# Designing a minibinder against a FliG C-terminal domain-containing protein

The target was the flagellar motor switch protein FliG C-terminal domain-containing protein.

Target sequence: MAMPEIPDIKPDIDLKREDVISLLLASIALEEISLAHIMNAEAEKIQEILKTCKTDELFEINDKVDKILMKAIKKEMLLQFKFENVLDLIKCNKFKKYDD

Starting binder: DKKIRRALSKILEYKGPAVKFLEQIFEAVKENGEDSRNIFRLISSLASILAREAKILREIIDDDDDDNEDLREEAEEIIERAERIARAARAAAQ

Co-folded model of the target and the binder:
Amino acid sequence: MAMPEIPDIKPDIDLKREDVISLLLASIALEEISLAHIMNAEAEKIQEILKTCKTDELFEINDKVDKILMKAIKKEMLLQFKFENVLDLIKCNKFKKYDD
Amino acid sequence: DKKIRRALSKILEYKGPAVKFLEQIFEAVKENGEDSRNIFRLISSLASILAREAKILREIIDDDDDDNEDLREEAEEIIERAERIARAARAAAQ
């Protein structure tokens, strides 16, 4: 006899739209912090080497800059999707028009 | 309401450094010519993404009923800088 359980299907506990927007924005902020850490960790090294661009380090610096930019692009493309979802929620306007 | 403004402020706080990083890299490599063509393309691509995100942020800020003029101004500065660096990098990558 299987123990009955309430499925993970919740009764529709609706987070208020403002709470969902706040949670999504907080998620975006956390991803931006992660990206800033990546950029800060590499930026000081890169800037120092670029000031002395007279060495064969130029090839290594180009490779590092390429990798950092590619990683940042990948993360920002995902974040852009989240930004667009937040805007769609705001423009849906269902809470504001519905009640009276 | 306070949570939304706080999150928006944090996002902008980290967007500014991202644009500044692109400006610094571009200034450092803009004299390298064709050896940095791929970097110029990547700068332009990332700058364009950052500009689009900042435009979306501005719309979110405008829709929020808080006193957010400071945040709107930050978003507009980011848009202007990101679009400027995107154009410069695209021209350099030709």

None of these binders was made or assayed, so all structures and binding effects are predictions.

## The hydrophobic patch at target Leu25 and Phe83

The first mutant changed binder Lys3 to Glu, Ile11 to Ala and Leu57 to Val, and was predicted to impair binding. Ile11, on the binder's first helix, had nestled among target Leu25, Ile28, Ala29 and Phe83, whereas alanine reached only Phe83. Val57, on the second helix, kept its contact with target Phe83, and position 3 stayed peripheral. Lost hydrophobic packing at position 11 seemed the likeliest cause, and the starting design was retained.

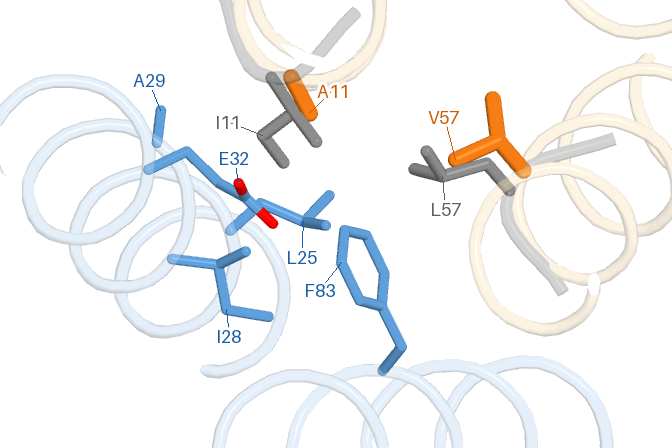
Ile11 to Ala and Leu57 to Val near target Leu25 and Phe83, with old side chains gray, new ones orange and target residues blue. Throughout, dashed lines are the polar contacts of just the one model drawn; the description keeps to bonds found in a majority of the models.

## The second helix along target Asp66 to Gln80

Changing Lys3 to Met, Asn32 to Ser and Ile49 to Phe weakened the modelled interaction. Ile49 had rested against target Glu76, and the larger ring also reached Met77 and Gln80. Binder Met3 settled against target Ser22, while position 32 remained marginal. These contacts did not explain the decline.

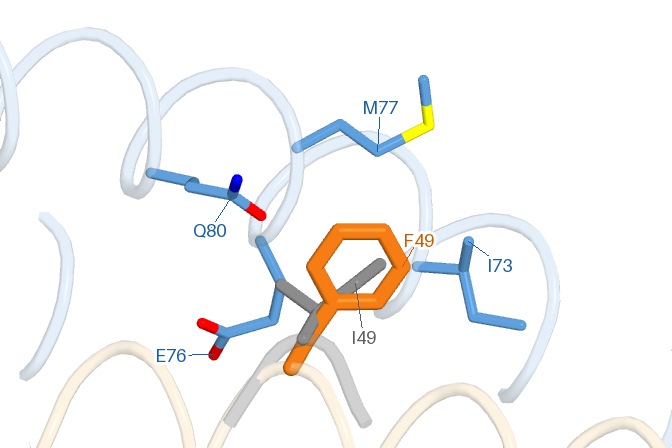
Ile49 to Phe beside target Ile73, Glu76, Met77 and Gln80.

With Ile39 to Trp, Leu42 to Met and Glu59 to Asp, the predicted effect was strongly negative. The binder could not be placed reliably, leaving only the old contacts as clues. Ile39 had fitted against target Asn62 and Val65, Leu42 against target Asp66, Leu69, Met70 and Ile73, and Glu59 had formed a salt bridge with target Lys91. Tryptophan may have been too bulky, though any of the three could have contributed.

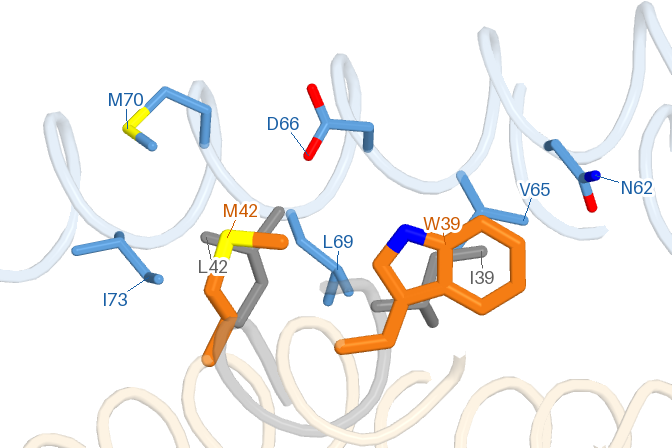
Leu42 to Met and Ile39 to Trp, with target Asn62, Val65, Leu69 and Ile73.

A mutant combining Tyr14 to Gly, Leu46 to Pro and Glu59 to Leu was predicted to be highly deleterious. No dependable arrangement of the complex emerged. Previously, Tyr14 had covered target Glu32, Ile33 and Ala36, and Leu46 had met target Ala72, Ile73 and Glu76. Glycine and proline both tend to destabilize helices, so the fold itself may have suffered. Leucine at 59 also lacked the charge to pair with target Lys91.

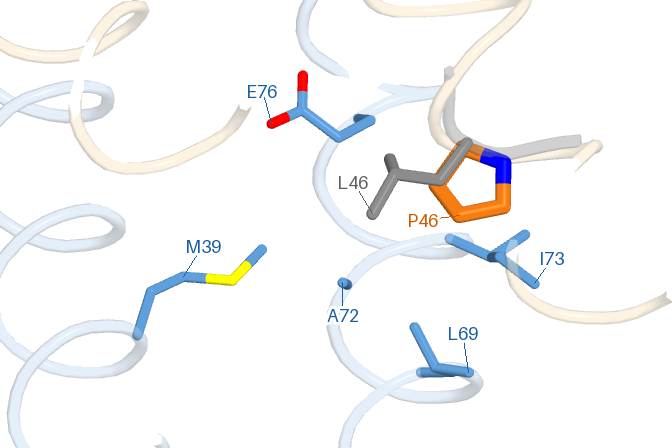
Leu46 to Pro, with target Ala72, Ile73 and Glu76.

The modelled interaction got weaker with Ile4 to Gly, Leu46 to Met and Glu59 to Lys. Glycine gave up the packing against target Ile21 and Ser22, and binder Ile11 lost target Leu25. Met46 exchanged target Glu76 for Met39. Lys59 still lay against target Leu87, but reversing the charge removed the salt bridge to target Lys91. The losses at the two ends of the interface offered a plausible explanation.

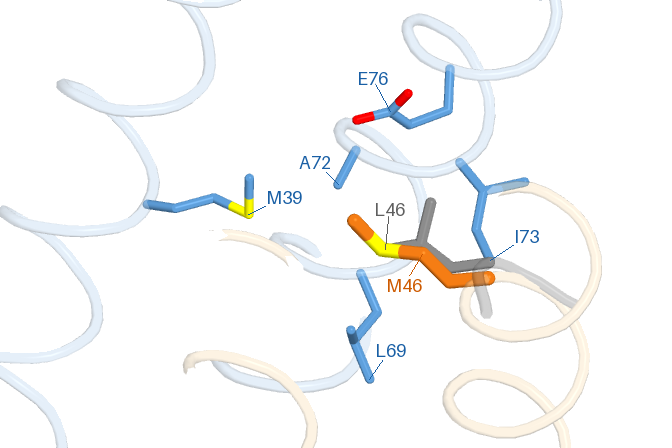
Leu46 to Met among target Met39, Ala72, Ile73 and Glu76.

## The end of the second helix, near target Ile90

Substituting Gln24 to Lys, Ile60 to Met and Asp63 to Leu, still in the starting design, was predicted to improve binding. Met60 kept isoleucine's contacts with target Val86, Leu87 and Ile90 and extended to Leu25 and Phe83. Leu63 replaced a carboxylate beside target Ile90 and also lay along Lys91. Lys24 stayed against target Gln47 without glutamine's hydrogen bond. Better coverage of the nonpolar surface probably drove the gain, and all three substitutions were carried forward.

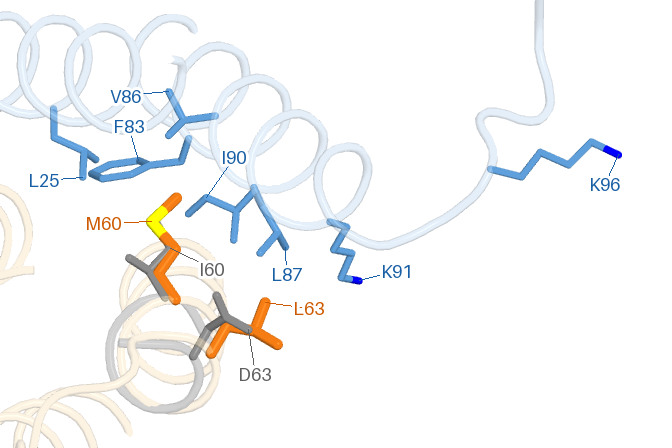
Ile60 to Met and Asp63 to Leu, with target Leu25, Phe83, Leu87, Ile90 and Lys91.

Against this new best design so far, Lys3 to Tyr, Leu8 to Glu and Leu63 to Lys made the modelled interaction much weaker. Tyr3 could not keep the salt bridge that Lys3 had by then formed with target Asp19. Glu8 only grazed target Leu25, Lys63 found no stable partner, and binder Leu57 lost target Phe83. Putting charges where leucines had covered nonpolar surface was probably costly.

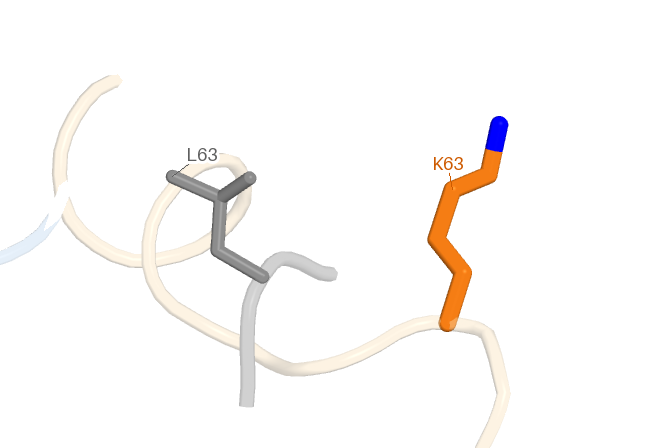
Leu63 to Lys, with the old binder superimposed on the new pose and no target residue near enough to draw.

Next came Leu22 to Val, Leu50 to Ala and Leu63 to Phe, whose predicted effect was negative. Phe63 held on to target Ile90 and Lys91 and added Lys94, but Ala50 no longer reached target Glu76. Position 22 remained marginal. Among other shifts on the first helix, binder Lys15 lost its packing against target Glu32 and Phe83. The smaller side chains may have loosened the middle of the interface.

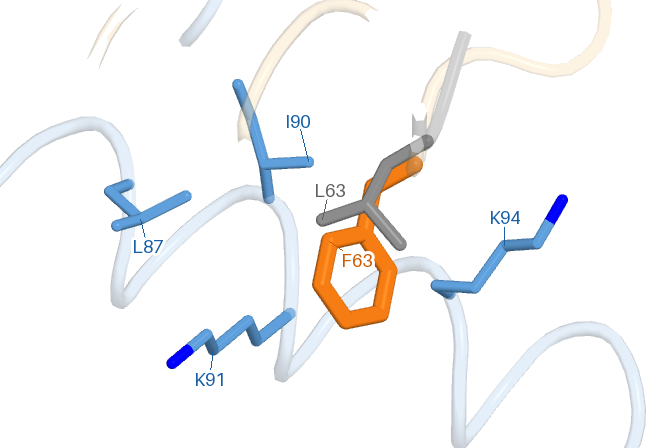
Leu63 to Phe beside target Leu87, Ile90, Lys91 and Lys94.

## The nonpolar faces of both helices

Together, Tyr14 to Phe, Leu46 to Val and Ile56 to Arg were predicted to impair binding severely. The binder's position was too uncertain for new contacts to be read. Arginine put a charge where Ile56 had touched target Phe83 and Leu87, and valine, shorter and less suited to helices than leucine, may have fitted poorly against target Ala72 and Ile73. Neither effect could be separated from the loss of the tyrosine hydroxyl.

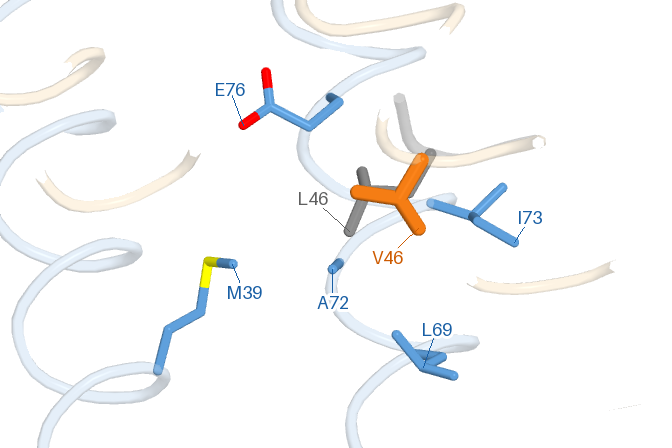
Leu46 to Val, with target Leu69, Ala72 and Ile73.

For Lys3 to Leu, Ile11 to Tyr and Leu50 to Asn, the predicted effect was sharply negative, again without a trustworthy complex. Tyrosine may have been too large for the space Ile11 occupied between target Leu25, Ile28, Ala29 and Phe83. The mutant also removed the charge paired with target Asp19 and the leucine lying along target Glu76.

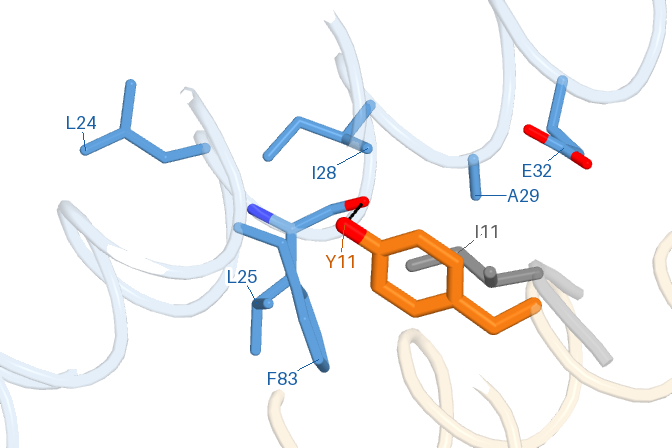
Ile11 to Tyr, with target Leu25, Ile28, Ala29 and Phe83.

The modelled interaction became far weaker after changing Lys3 to Ile, Leu42 to Ser and Met60 to Lys. The binding geometry was unresolved. Serine was presumably too small and polar to replace Leu42 against target Leu69, Met70 and Ile73, while lysine brought a charge to the hydrophobic site around target Val86 and Ile90. The partner for target Asp19 was also gone.

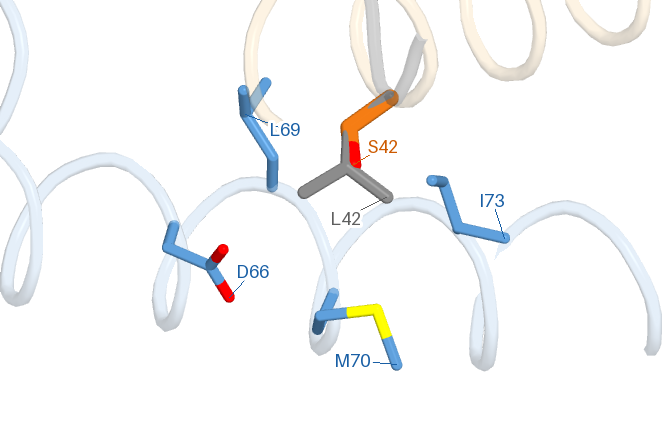
Leu42 to Ser, with the mutant superimposed on the earlier design's pose beside target Asp66, Leu69, Met70 and Ile73.

## Around target Asp66, Glu76 and Glu84

The pair Ala18 to Thr and Ile39 to Ser was predicted to be beneficial. Ser39 traded isoleucine's packing against target Asn62 and Val65 for a hydrogen bond to target Asp66, suggesting that a small donor suited this acidic spot. Thr18 only brushed target Glu32, Ala36, Met39 and Glu76. Contacts also shifted along the first helix, where binder Lys10 gained target Ala29 and binder Asn32 gained target Leu50, so the credit could not be assigned. Both substitutions were kept.

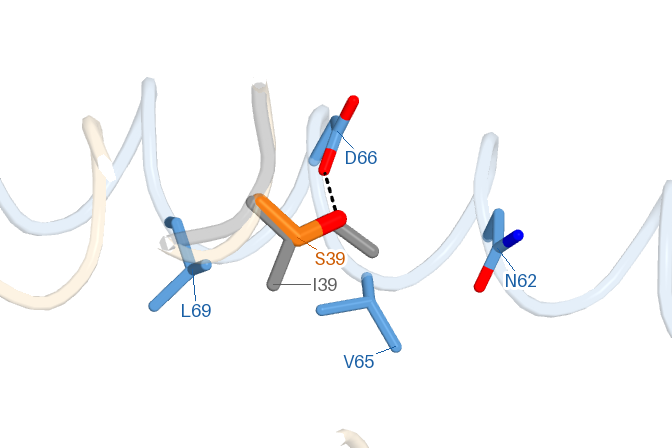
Ile39 to Ser near target Asn62, Val65 and Asp66.

On that background, Ala28 to Ser, Ser39 to Asn and Glu53 to Asn strengthened the modelled interaction. Glu53 had held a negative charge close to target Glu32 and Glu76. Neutral Asn53 removed that likely repulsion, hydrogen-bonded to target Glu76 and Gln80, and stayed against Phe83. Asn39 preserved the bond to target Asp66 while adding one to the Asn62 backbone and touching Val65. Ser28 met target Gln47. Charge relief and better hydrogen bonding were both plausible contributors, and this mutant became the best design so far.

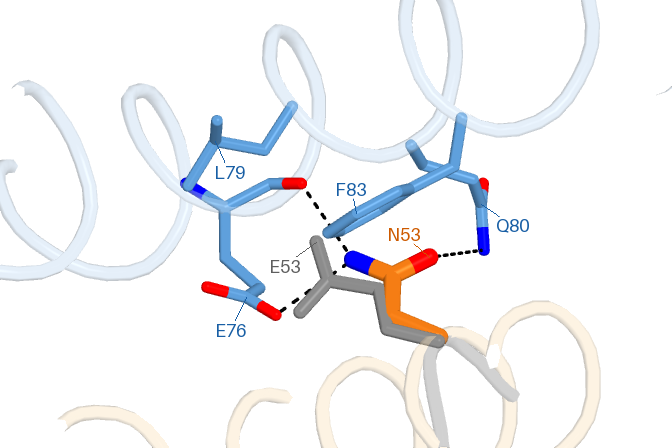
Glu53 to Asn beside target Glu76, Leu79, Gln80 and Phe83.

Changing Arg52 to Ala and Ile56 to Leu was predicted to be roughly neutral. Alanine gave up a salt bridge with target Glu84, and Leu56 kept target Phe83 but lost Leu87. Apparently neither lost contact was essential here, but with no gain the substitutions were not adopted.

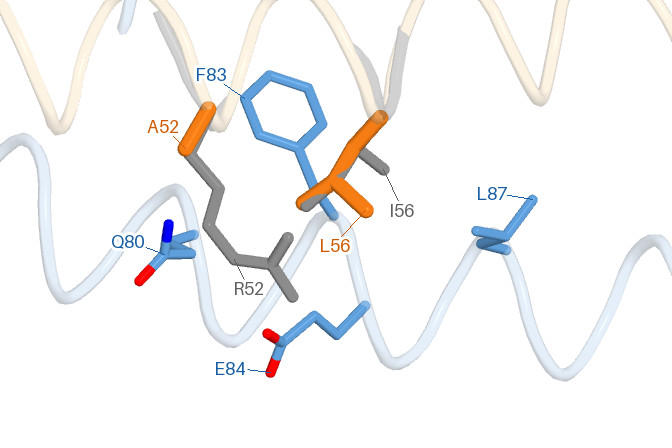
Ile56 to Leu and Arg52 to Ala, with target Gln80, Phe83, Glu84 and Leu87.

A mutant carrying Asn39 to Phe, Arg52 to Lys and Asn53 to Gly was predicted to impair binding greatly. Phe39 lay over target Asn62, Val65 and Asp66 without hydrogen bonding, and Gly53 lost the bonds to target Glu76 and Gln80. Lys52 touched target Gln80 instead of pairing with Glu84. Since that salt bridge had just appeared dispensable, replacing the asparagines was the likelier cause, perhaps compounded by glycine loosening the helix.

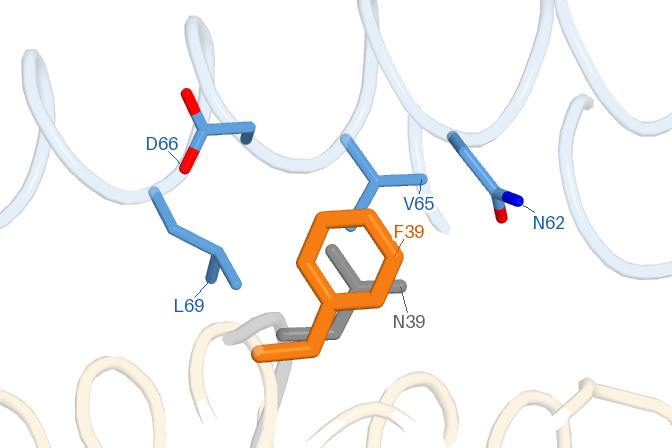
Asn39 to Phe near target Asn62, Val65 and Asp66.

## The interface rim and the first helix

With Asp1 to Ser and Ala7 to Ile, the modelled interaction stayed about the same. Ser1 hydrogen-bonded to target Glu18, and Ile7 reached target Ser22 as well as Leu25. However, binder Ile4 lost target Ile21 and Ser22, and binder Lys10 lost target Ala29. The gains and losses seemed to cancel, and the mutant was set aside.

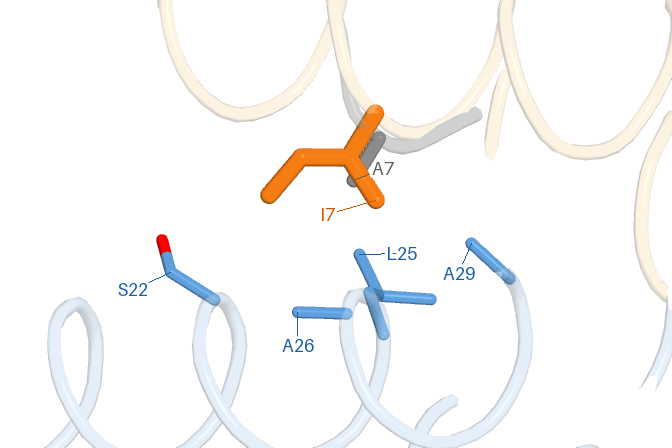
Ala7 to Ile beside target Ser22, Leu25, Ala26 and Ala29.

The predicted effect of Ser36 to Gln with Ile56 to Leu was negligible. Gln36, in the loop between the first two helices, hydrogen-bonded to target Asn62, but the backbones of binder Glu34 and Asp35 stopped doing so, and binder Asn39 lost its bond to target Asp66. Leu56 exchanged target Leu87 for Glu84. Contacts were mostly redistributed, and neither substitution was kept.

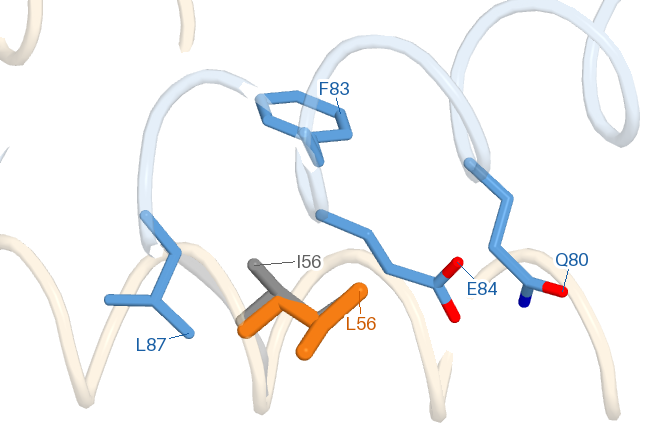
Ile56 to Leu near target Phe83, Glu84 and Leu87.

Asp1 to Ser and Ala7 to Ile returned alongside Ser45 to Ile, a combination predicted to be neutral. Ser1 and Ile7 made the same contacts as before, and Ile45 leaned on target Ile73, which serine had hardly reached. Losses elsewhere, including the salt bridge from binder Lys3 to target Asp19, may have offset the extra packing. The best design so far stood.

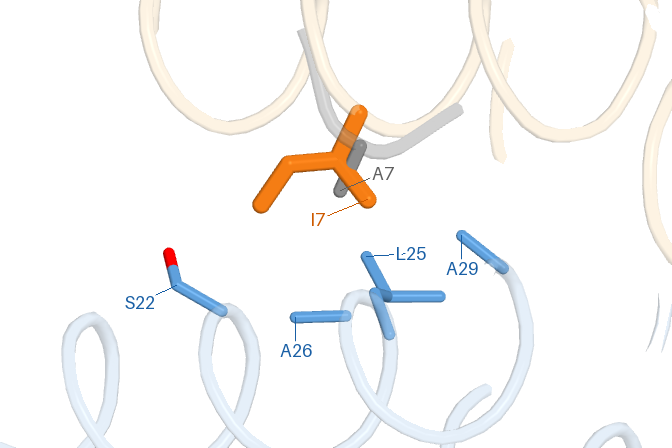
Ala7 to Ile in this combination, with target Ser22 and Leu25.

Changing Lys3 to Glu, Phe21 to Ser and Arg52 to Ala was predicted to be strongly deleterious. The Phe21 ring had spanned target Ala36, Met39 and Asn40, whereas serine retained only Met39. The salt bridges to target Asp19 and Glu84 also disappeared. Because Ala52 had been tolerated earlier, suspicion fell on the missing ring and the charge reversal at position 3.

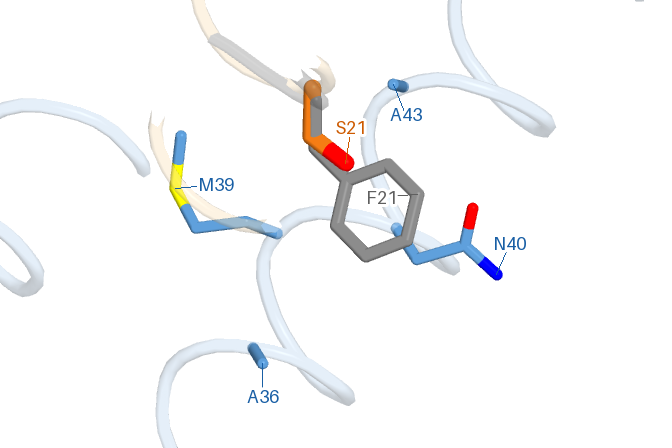
Phe21 to Ser beside target Ala36, Met39, Asn40 and Ala43.

## The whole interface

The best design overall carried Ala18 to Thr, Gln24 to Lys, Ala28 to Ser, Ile39 to Asn, Glu53 to Asn, Ile60 to Met and Asp63 to Leu. It was predicted to bind far better than the starting design, and its interface was modelled with confidence.

Final binder: DKKIRRALSKILEYKGPTVKFLEKIFESVKENGEDSRNNFRLISSLASILARNAKILREMIDLDDDDNEDLREEAEEIIERAERIARAARAAAQ

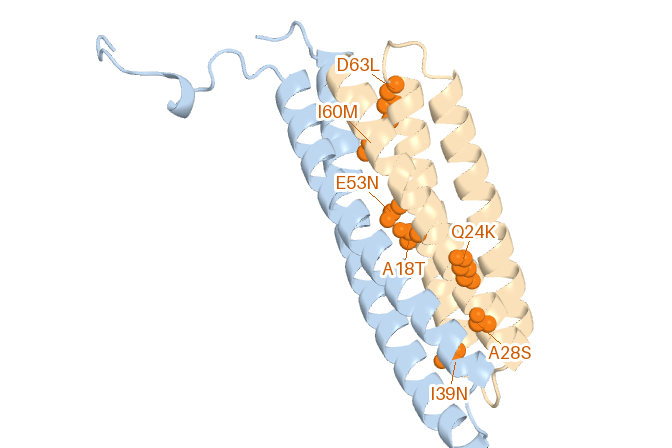
The final complex, with the target pale blue, the binder pale orange and side chains that differ from the start as orange spheres.

Because substitutions always came in groups, the preferences of single positions remained inferences. The predictions favored a largely nonpolar face across two helices. On the first, binder Ile4, Leu8 and Ile11 covered the region around target Ile21 and Leu25, and aromatic Tyr14 and Phe21 flanked target Ala36. On the second, binder Leu42 and Leu46 met target Ile73, Leu50 lay along target Glu76, and Ile56, Met60 and Leu63 covered the target stretch from Phe83 to Ile90.

Near target Asp66 and Glu76, the predictions favored compact, neutral hydrogen-bond donors, with asparagine at binder positions 39 and 53. Binder Lys3, Lys15 and Glu59 supplied complementary charges, while Arg52 appeared optional. Extra contacts at the rim brought no clear predicted gain. The mutants to avoid were those with glycine or proline in the contacting helices, bulky rings at binder position 11 or 39, small side chains at 11, 21 or 42, or charges at 8, 56, 60 or 63.